Side-chain swaps in a minibinder against a LysR family regulator

The target was a LysR family transcriptional regulator from Periweissella cryptocerci.

Target sequence: MKSKDICRGIYYFKEVNMDKTEHMQSFDIRLLYIFSTVAELKSVSRTAEILNLSQPTITKSIHQLEIFLNMSLFTRNKGMMLTAAGQRAYEHSQYVLKSFETFGQIRSKDI

Starting binder sequence: DFFGFSEEEIEELAEYLYENDDELMEVMDELFKKAKSDEVKDRLDIIMYNIYGDKYKDGDKEAFIKNFKEFLKVLENQ

A model of the two together, with the target as the first chain:
């Protein structure tokens, strides 16, 4: 299994570049990072300040993730509180983000 | 009236923004910057989440217009 991750990267890149229509909503690991930060801070506006992005950029990113997952991650009524599905997504997002970070630290010096 | 515009003018703006993603982002960012307190920002975060959900998840233009007007009322009354 030499290049499964490379093949996924090529497929993702082709899908993004080939689909120039409204169907461009592809999964981006930054959506997970944005979502998890909002979940931790319970505030879109504070997340926007910390990440140096606009508030509507954060909000749109959350909805892009919700569309990809086909679920609502936050309640609409009382603050930025996670739904039950949102809590599960948050727990999984921590695993994915940690694995991604660990992968970025692979080094060949240990040989 | 909102900021000197009639309700009908605001609804026409909301309908335009519903169909124009880049302008929606730009207008909402500029409006959000007018919030004067963390309490107002917290309220606007919820309304913004609903506005974007109305457009991108539900495809509900009527709810979008209603929530856009609510967003403006919060700013006007702060």
């Amino acid at each position: 299994m030499k290049s499964k991750d490379i093949c996924r990267g090529i497929y993702y890149f082709k899908e993004v570049n080939m689909d120039k229509t409204e169907h461009m909503q592809s999964f981006d690991i930054r959506l997970l990072y944005i979502f998890s930060t909002v979940a931790e801070l319970k505030s879109v506006s504070r997340t926007a300040e910390i990440l140096n992005l606009s508030q509507p950029t954060i909000t749109k990113s959350i909805h892009q993730l919700e569309i990809f997952l086909n679920m609502s991650l936050f309640t609409r009524n009382k603050g930025m509180m996670l739904t039950a599905a949102g809590q599960r997504a948050y727990e999984h997002s921590q695993y994915v983000l940690k694995s991604f970070e660990t992968f970025g630290q692979i080094r060949s010096k240990d040989i | 009236d909102f900021f000197g515009f009639s309700e009908e003018e605001i609804e026409e703006l909301a309908e335009y923004l519903y169909e124009n993603d880049d302008e929606l982002m730009e207008v909402m960012d500029e409006l959000f910057k007018k919030a004067k307190s963390d309490e107002v920002k917290d309220r606007l975060d919820i309304i913004m989440y609903n506005i974007y959900g109305d457009k991108y998840k539900d495809g509900d233009k009527e709810a979008f217009i209603k929530n856009f007007k609510e967003f403006l009322k919060v700013l006007e009354n702060q």

All structures and outcomes described here were computed, and none was confirmed by experiment.

The first round swapped D to I at position 29 and D to Q at position 45 of the binder. The variant's predicted affinity sank below that of the starting design, which remained the working design. In the binder's third helix, D45 had hydrogen-bonded to the backbone of target V44 and S45, whereas the longer, neutral glutamine bonded to target Q55 and T59. I29 kept a contact with target P56. Losing the backbone bonds may have been the cost, although the swaps were not separated.

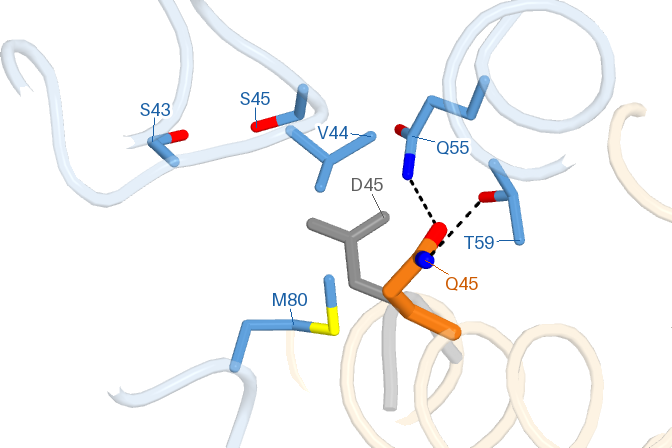
D to Q at position 45 beside target V44, S45, Q55 and T59, with the old side chain gray, the new one orange and target residues blue. In every panel, a dashed line is a polar contact in that particular model; some don't hold up in repeat predictions, and the text doesn't count them.

The second round swapped Y to F at position 18 and I to E at position 46. This variant showed improved binding in the model and became the working design. Position 18 made no steady target contact with either ring. E46 lay against target G79, as isoleucine had, but added a hydrogen bond to its backbone, and binder D42 gained a salt bridge to target R46. A polar group plausibly suited this exposed loop, though neither swap could be credited alone.

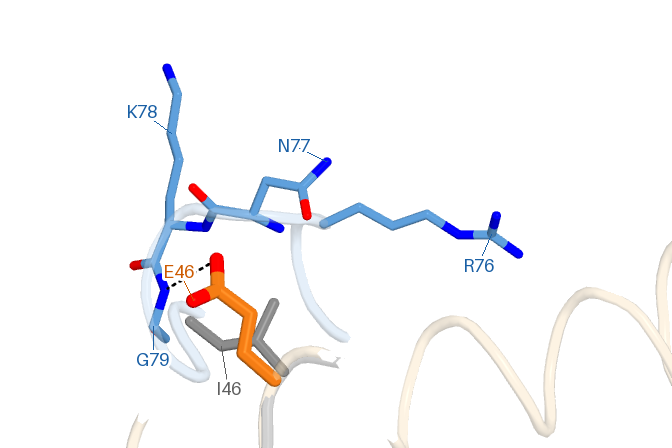
I to E at position 46, with target R76, N77, K78 and G79.

Swapping D to Y at position 45 and E to D at position 46 produced far looser predicted binding than the working design. The model could not place the variant reliably, so its contacts were unknown. Tyrosine may have been too bulky for the site beside target V44 and S45, and aspartate too short to reach target G79.

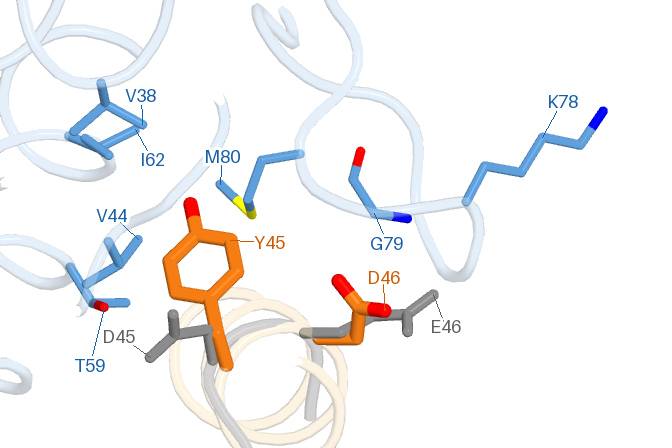
D to Y at position 45 and E to D at position 46, laid onto the earlier design's pose near target V44, T59 and G79.

With R to T at position 43 and K to S at position 57, the complex was expected to be about as stable as before, and neither swap was kept. Neither residue at position 43 engaged the target steadily. K57 had hydrogen-bonded to target S72, while the short serine only grazed target H63, suggesting that the lysine's bond contributed little.

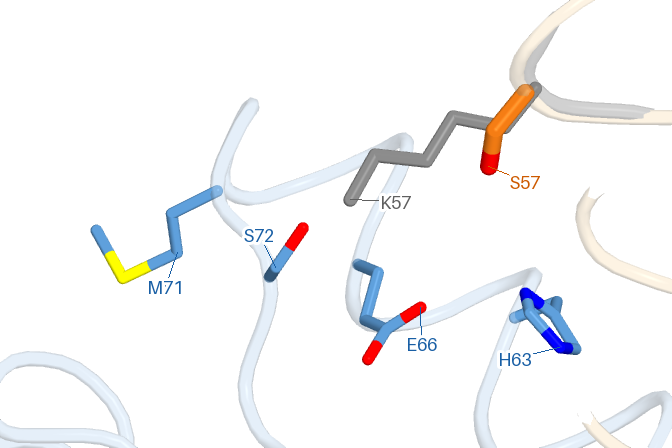
K to S at position 57, with target H63, E66 and S72.

The next round swapped N to S at position 50 and Y to A at position 52. Predicted affinity fell below that of the working design. N50 had rested against target R76, which serine scarcely reached. Y52 had covered T59, K60 and H63 along a target helix, and alanine retained only H63. Salt bridges to target R46 and R76 also disappeared, while one formed to target K60. The smaller side chains probably left too much surface uncovered.

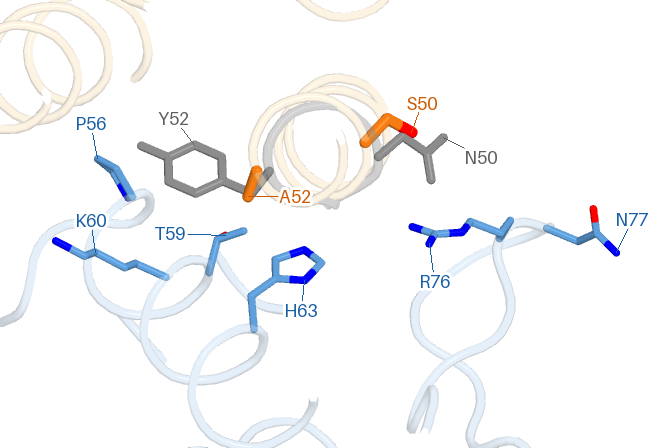
Y to A at position 52 and N to S at position 50, with target T59, K60, H63 and R76.

A variant with M to S at position 48 and Y to M at position 52 showed essentially unchanged binding in the model and was not adopted. S48 hydrogen-bonded to target Q55 and T59, against which methionine had packed. M52 lay along target P56, T59 and K60. A long, flexible hydrophobic chain could apparently stand in for the ring, at least alongside S48.

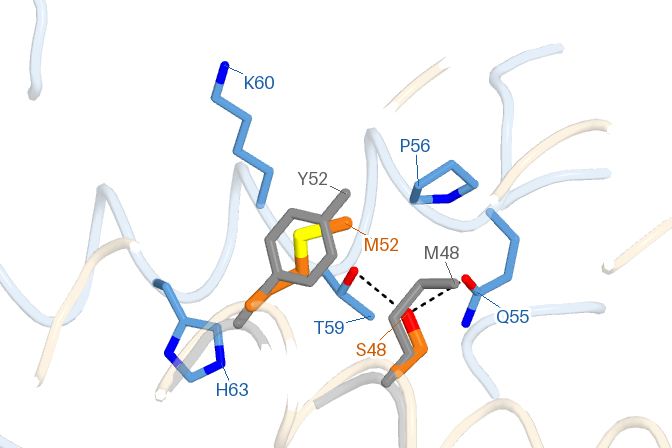
Y to M at position 52 and M to S at position 48, with target Q55, P56, T59 and K60.

Swapping K to Q at position 41 and Y to F at position 56 gave looser predicted binding. K41 had only brushed target S45 and E49, and glutamine settled against S45. Y56 had packed against target K60, a contact that faded with phenylalanine. Either that loss or the removal of a positive charge near target E49 could have mattered.

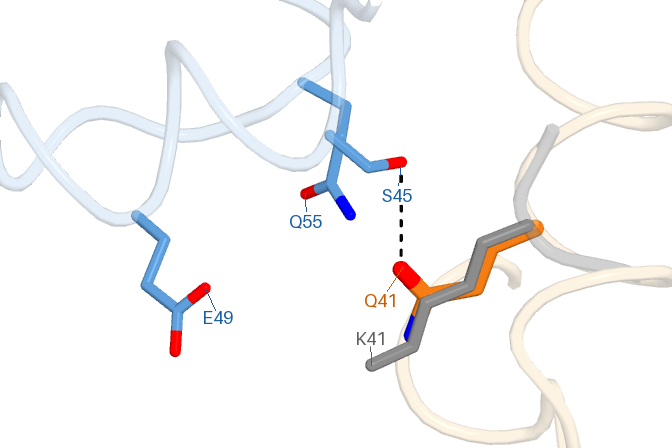
K to Q at position 41, with target S45, E49 and Q55.

With F to W at position 32 and Y to R at position 49, the complex was predicted to be far less stable, and no trustworthy arrangement emerged. F32 had touched target Q55. Y49 had nestled among target H63, E66, F74, R76 and M80, hydrogen-bonding to E66 and the F74 backbone. Arginine probably suited this partly hydrophobic site poorly, although the larger tryptophan might also have disrupted the fit.

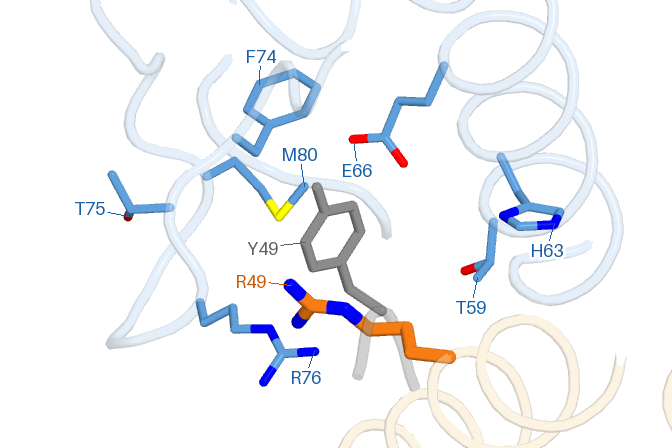
Y to R at position 49, with target H63, E66, F74, R76 and M80.

The ninth round made a single swap, E to Y at position 19. Its predicted affinity dropped below that of the working design. Neither residue at this position in the binder's first helix touched the target steadily, so the contacts did not explain the result.

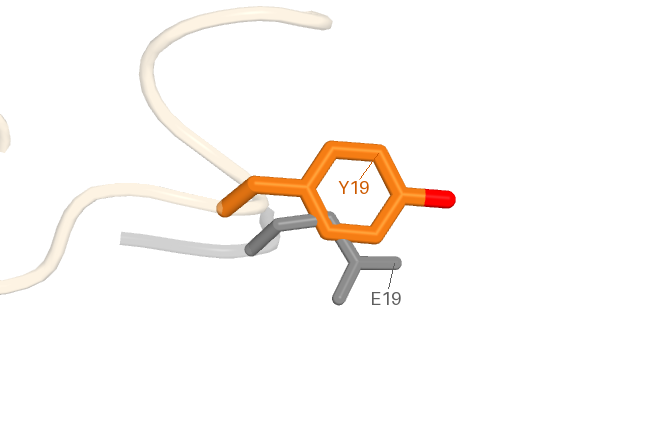
E to Y at position 19, with no target residue close enough to be drawn.

The variant with E to Y at position 46 showed greatly reduced binding in the model. Tyrosine spread across the target loop from R76 to G79, trading glutamate's bond to the G79 backbone for bonds to the backbone of R76 and N77. Broader contact thus did not help. The loop, which carries positive charge at target R76 and K78, may have favored a slender acid over a neutral ring.

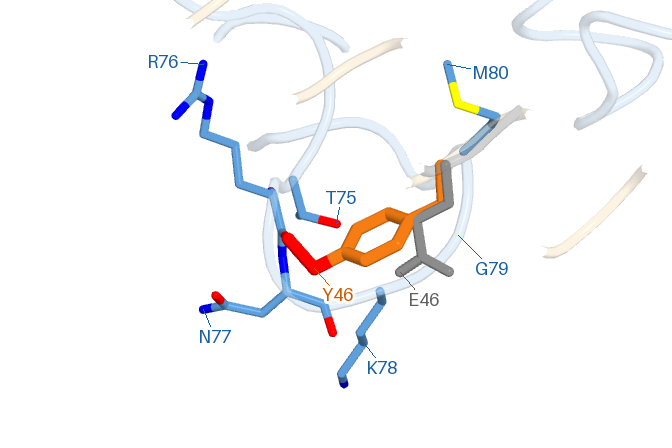
E to Y at position 46, with target R76, N77, K78 and G79.

Swapping D to Q at position 29 and R to Y at position 43 produced roughly equivalent predicted binding, and the working design stood. Q29, in the binder's second helix, kept the contact with target P56 and added one with target S54, while position 43 still had no steady partner. The bridge from binder D42 to target R46 vanished without an evident net penalty.

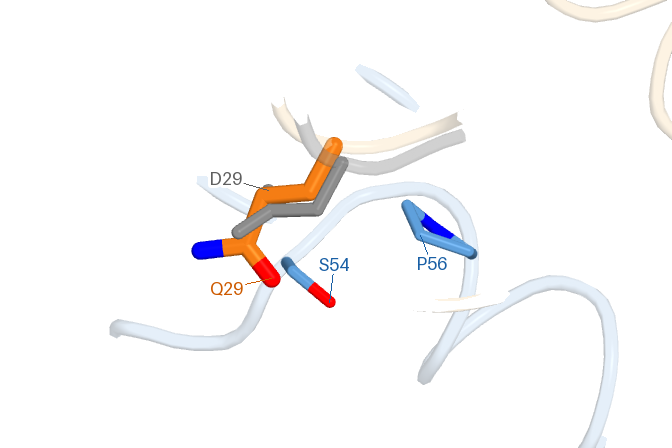
D to Q at position 29, with target S54 and P56.

With D to R at position 38, the complex was expected to be more stable, and this variant became the working design. Aspartate had made no steady target contact. The longer arginine formed a salt bridge with target E49, hydrogen-bonded to target S45 and lay against target R46. These gains apparently outweighed both the nearby like charge of R46 and the loss of its bridge to binder D42.

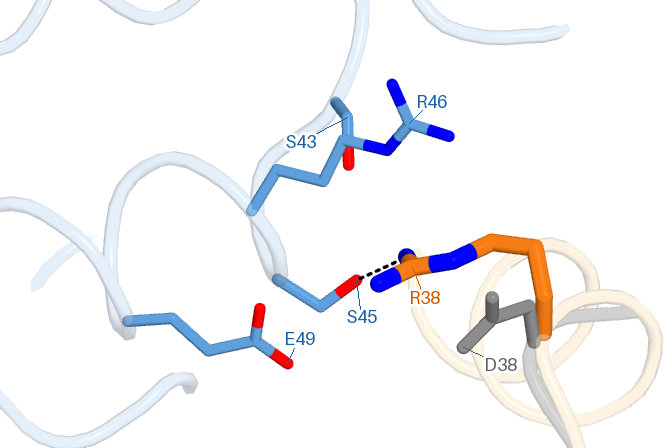
D to R at position 38, with target S45, R46 and E49.

The following round swapped E to H at position 46 and N to Y at position 50. Predicted affinity sank far below that of the working design. Histidine preserved the bond to the backbone of target G79, and tyrosine still packed and bonded at target R76, though only to its backbone. Such similar contacts hardly explained so large a drop, but it was consistent with a preference for negative charge at position 46.

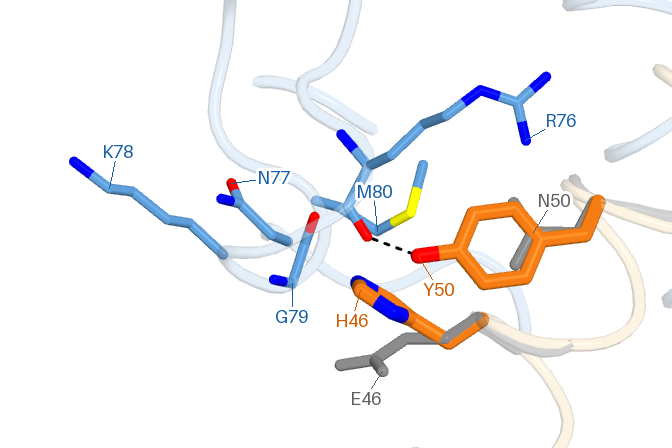
E to H at position 46 and N to Y at position 50, with target R76, K78 and G79.

A variant with D to E at position 21 and Y to L at position 49 showed reduced binding in the model. E21 gained a salt bridge to target K60. Leucine, however, touched only target I62 and M80, giving up tyrosine's hydrogen bonds and its packing against target H63, E66, F74 and R76. Hydrophobicity alone seemed insufficient here, although the swap was not tested by itself.

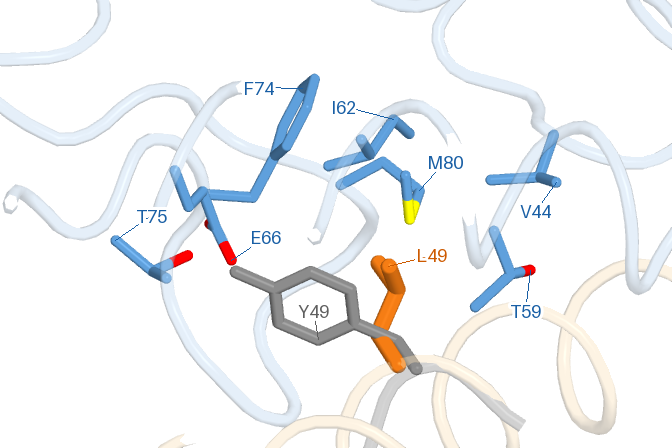
Y to L at position 49, with target I62, E66, F74 and M80.

Swapping D to G at position 45 and M to F at position 48 produced looser predicted binding. Glycine, lacking a side chain, lost aspartate's bonds to target V44, S45 and Q55. F48 kept methionine's contacts with target P56 and T59 but not Q55, and the contacts of the binder's second helix shifted. The missing hydrogen bonds were a plausible cause, though glycine can also weaken a helix.

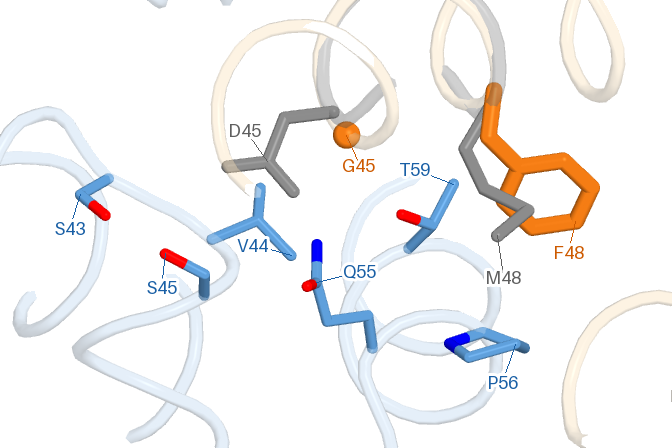
D to G at position 45 and M to F at position 48, with target V44, S45, Q55 and T59.

With E to Y at position 19 and K to E at position 57, the complex was predicted to be more stable, and both swaps entered the working design. Y19 again made no steady target contact. E57 exchanged lysine's bond to target S72 for one to target H63 and packed against target H63, E66 and I67, despite the like charge of E66. Since Y19 alone had been unfavorable in an earlier design, E57 was the likelier source of the gain.

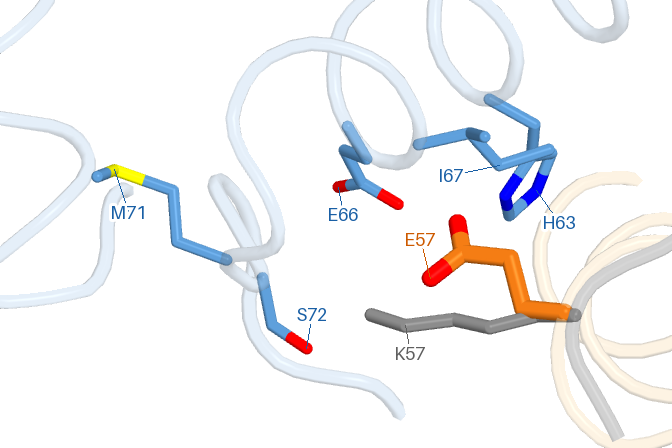
K to E at position 57, with target H63, E66, I67 and S72.

Another round swapped D to G at position 45 and E to K at position 57. Predicted affinity fell far below that of the working design. Glycine again lost the bonds to target V44 and S45. Lysine gave up the bond to target H63 for a salt bridge with target E66 and bonds to target M71 and S72. These evidently did not compensate, though the loss could not be divided between the swaps.

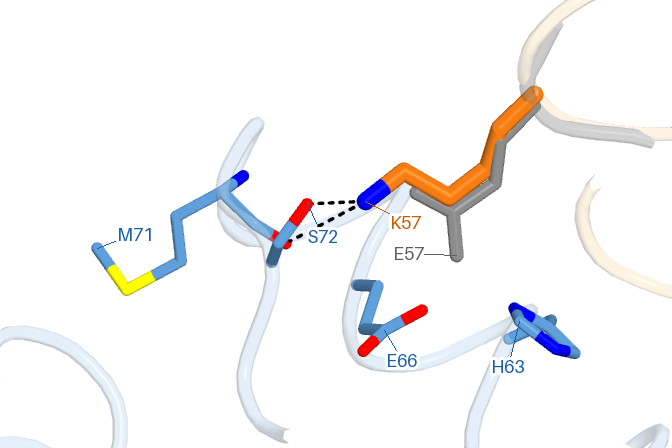
E to K at position 57, with the old binder laid onto the new pose near target H63, E66, M71 and S72.

The variant with E to Y at position 57 showed greatly reduced binding in the model and was not kept. Tyrosine packed only against target M71, abandoning glutamate's contacts with target H63, E66 and I67. This single swap supported the inference that glutamate's fit beside H63 mattered more than its repulsion from E66.

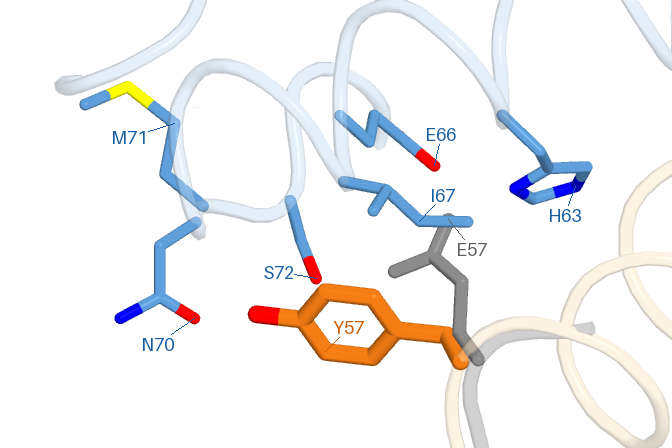
E to Y at position 57, with target H63, E66, I67 and M71.

The best design overall carried Y to F at position 18, E to Y at position 19, D to R at position 38, I to E at position 46 and K to E at position 57. It had a confidently modelled interface and was predicted to bind far better than the starting design.

Final binder sequence: DFFGFSEEEIEELAEYLFYNDDELMEVMDELFKKAKSREVKDRLDEIMYNIYGDKYEDGDKEAFIKNFKEFLKVLENQ

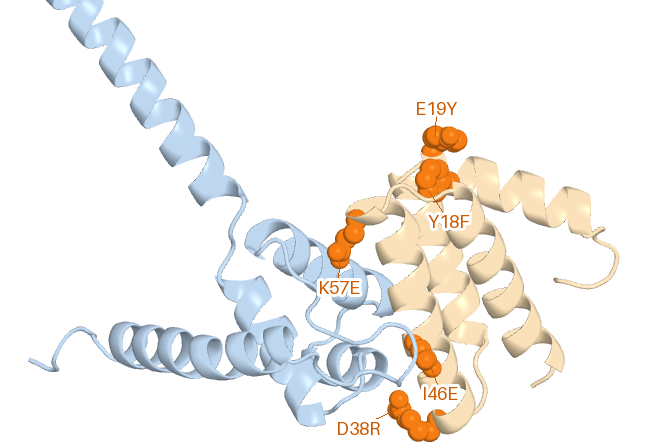
The whole final complex, with the target pale blue, the binder pale orange and side chains that differ from the start as orange spheres.

The predictions favored an interface carried mainly by the binder's third helix. Single swaps supported arginine at position 38, facing target E49, and glutamate at positions 46 and 57, facing target G79 and H63. Paired swaps gave less direct support for aspartate at position 45, bonding to the backbone of target V44 and S45, and for tyrosine at position 49, combining packing with bonds to target E66 and F74. Position 52 appeared to need a sizeable side chain along target T59 and K60. Binder M25, M28 and F32 packed around target Q55 and P56, and binder D54 and D58 paired with target R76, though their contributions were not isolated.

The predictions argued against rings at positions 46 and 57, against replacing D45 or Y49, and against shrinking positions 50 and 52 together. They favored side chains whose length and polarity matched a particular patch of the target over those that merely touched more of it.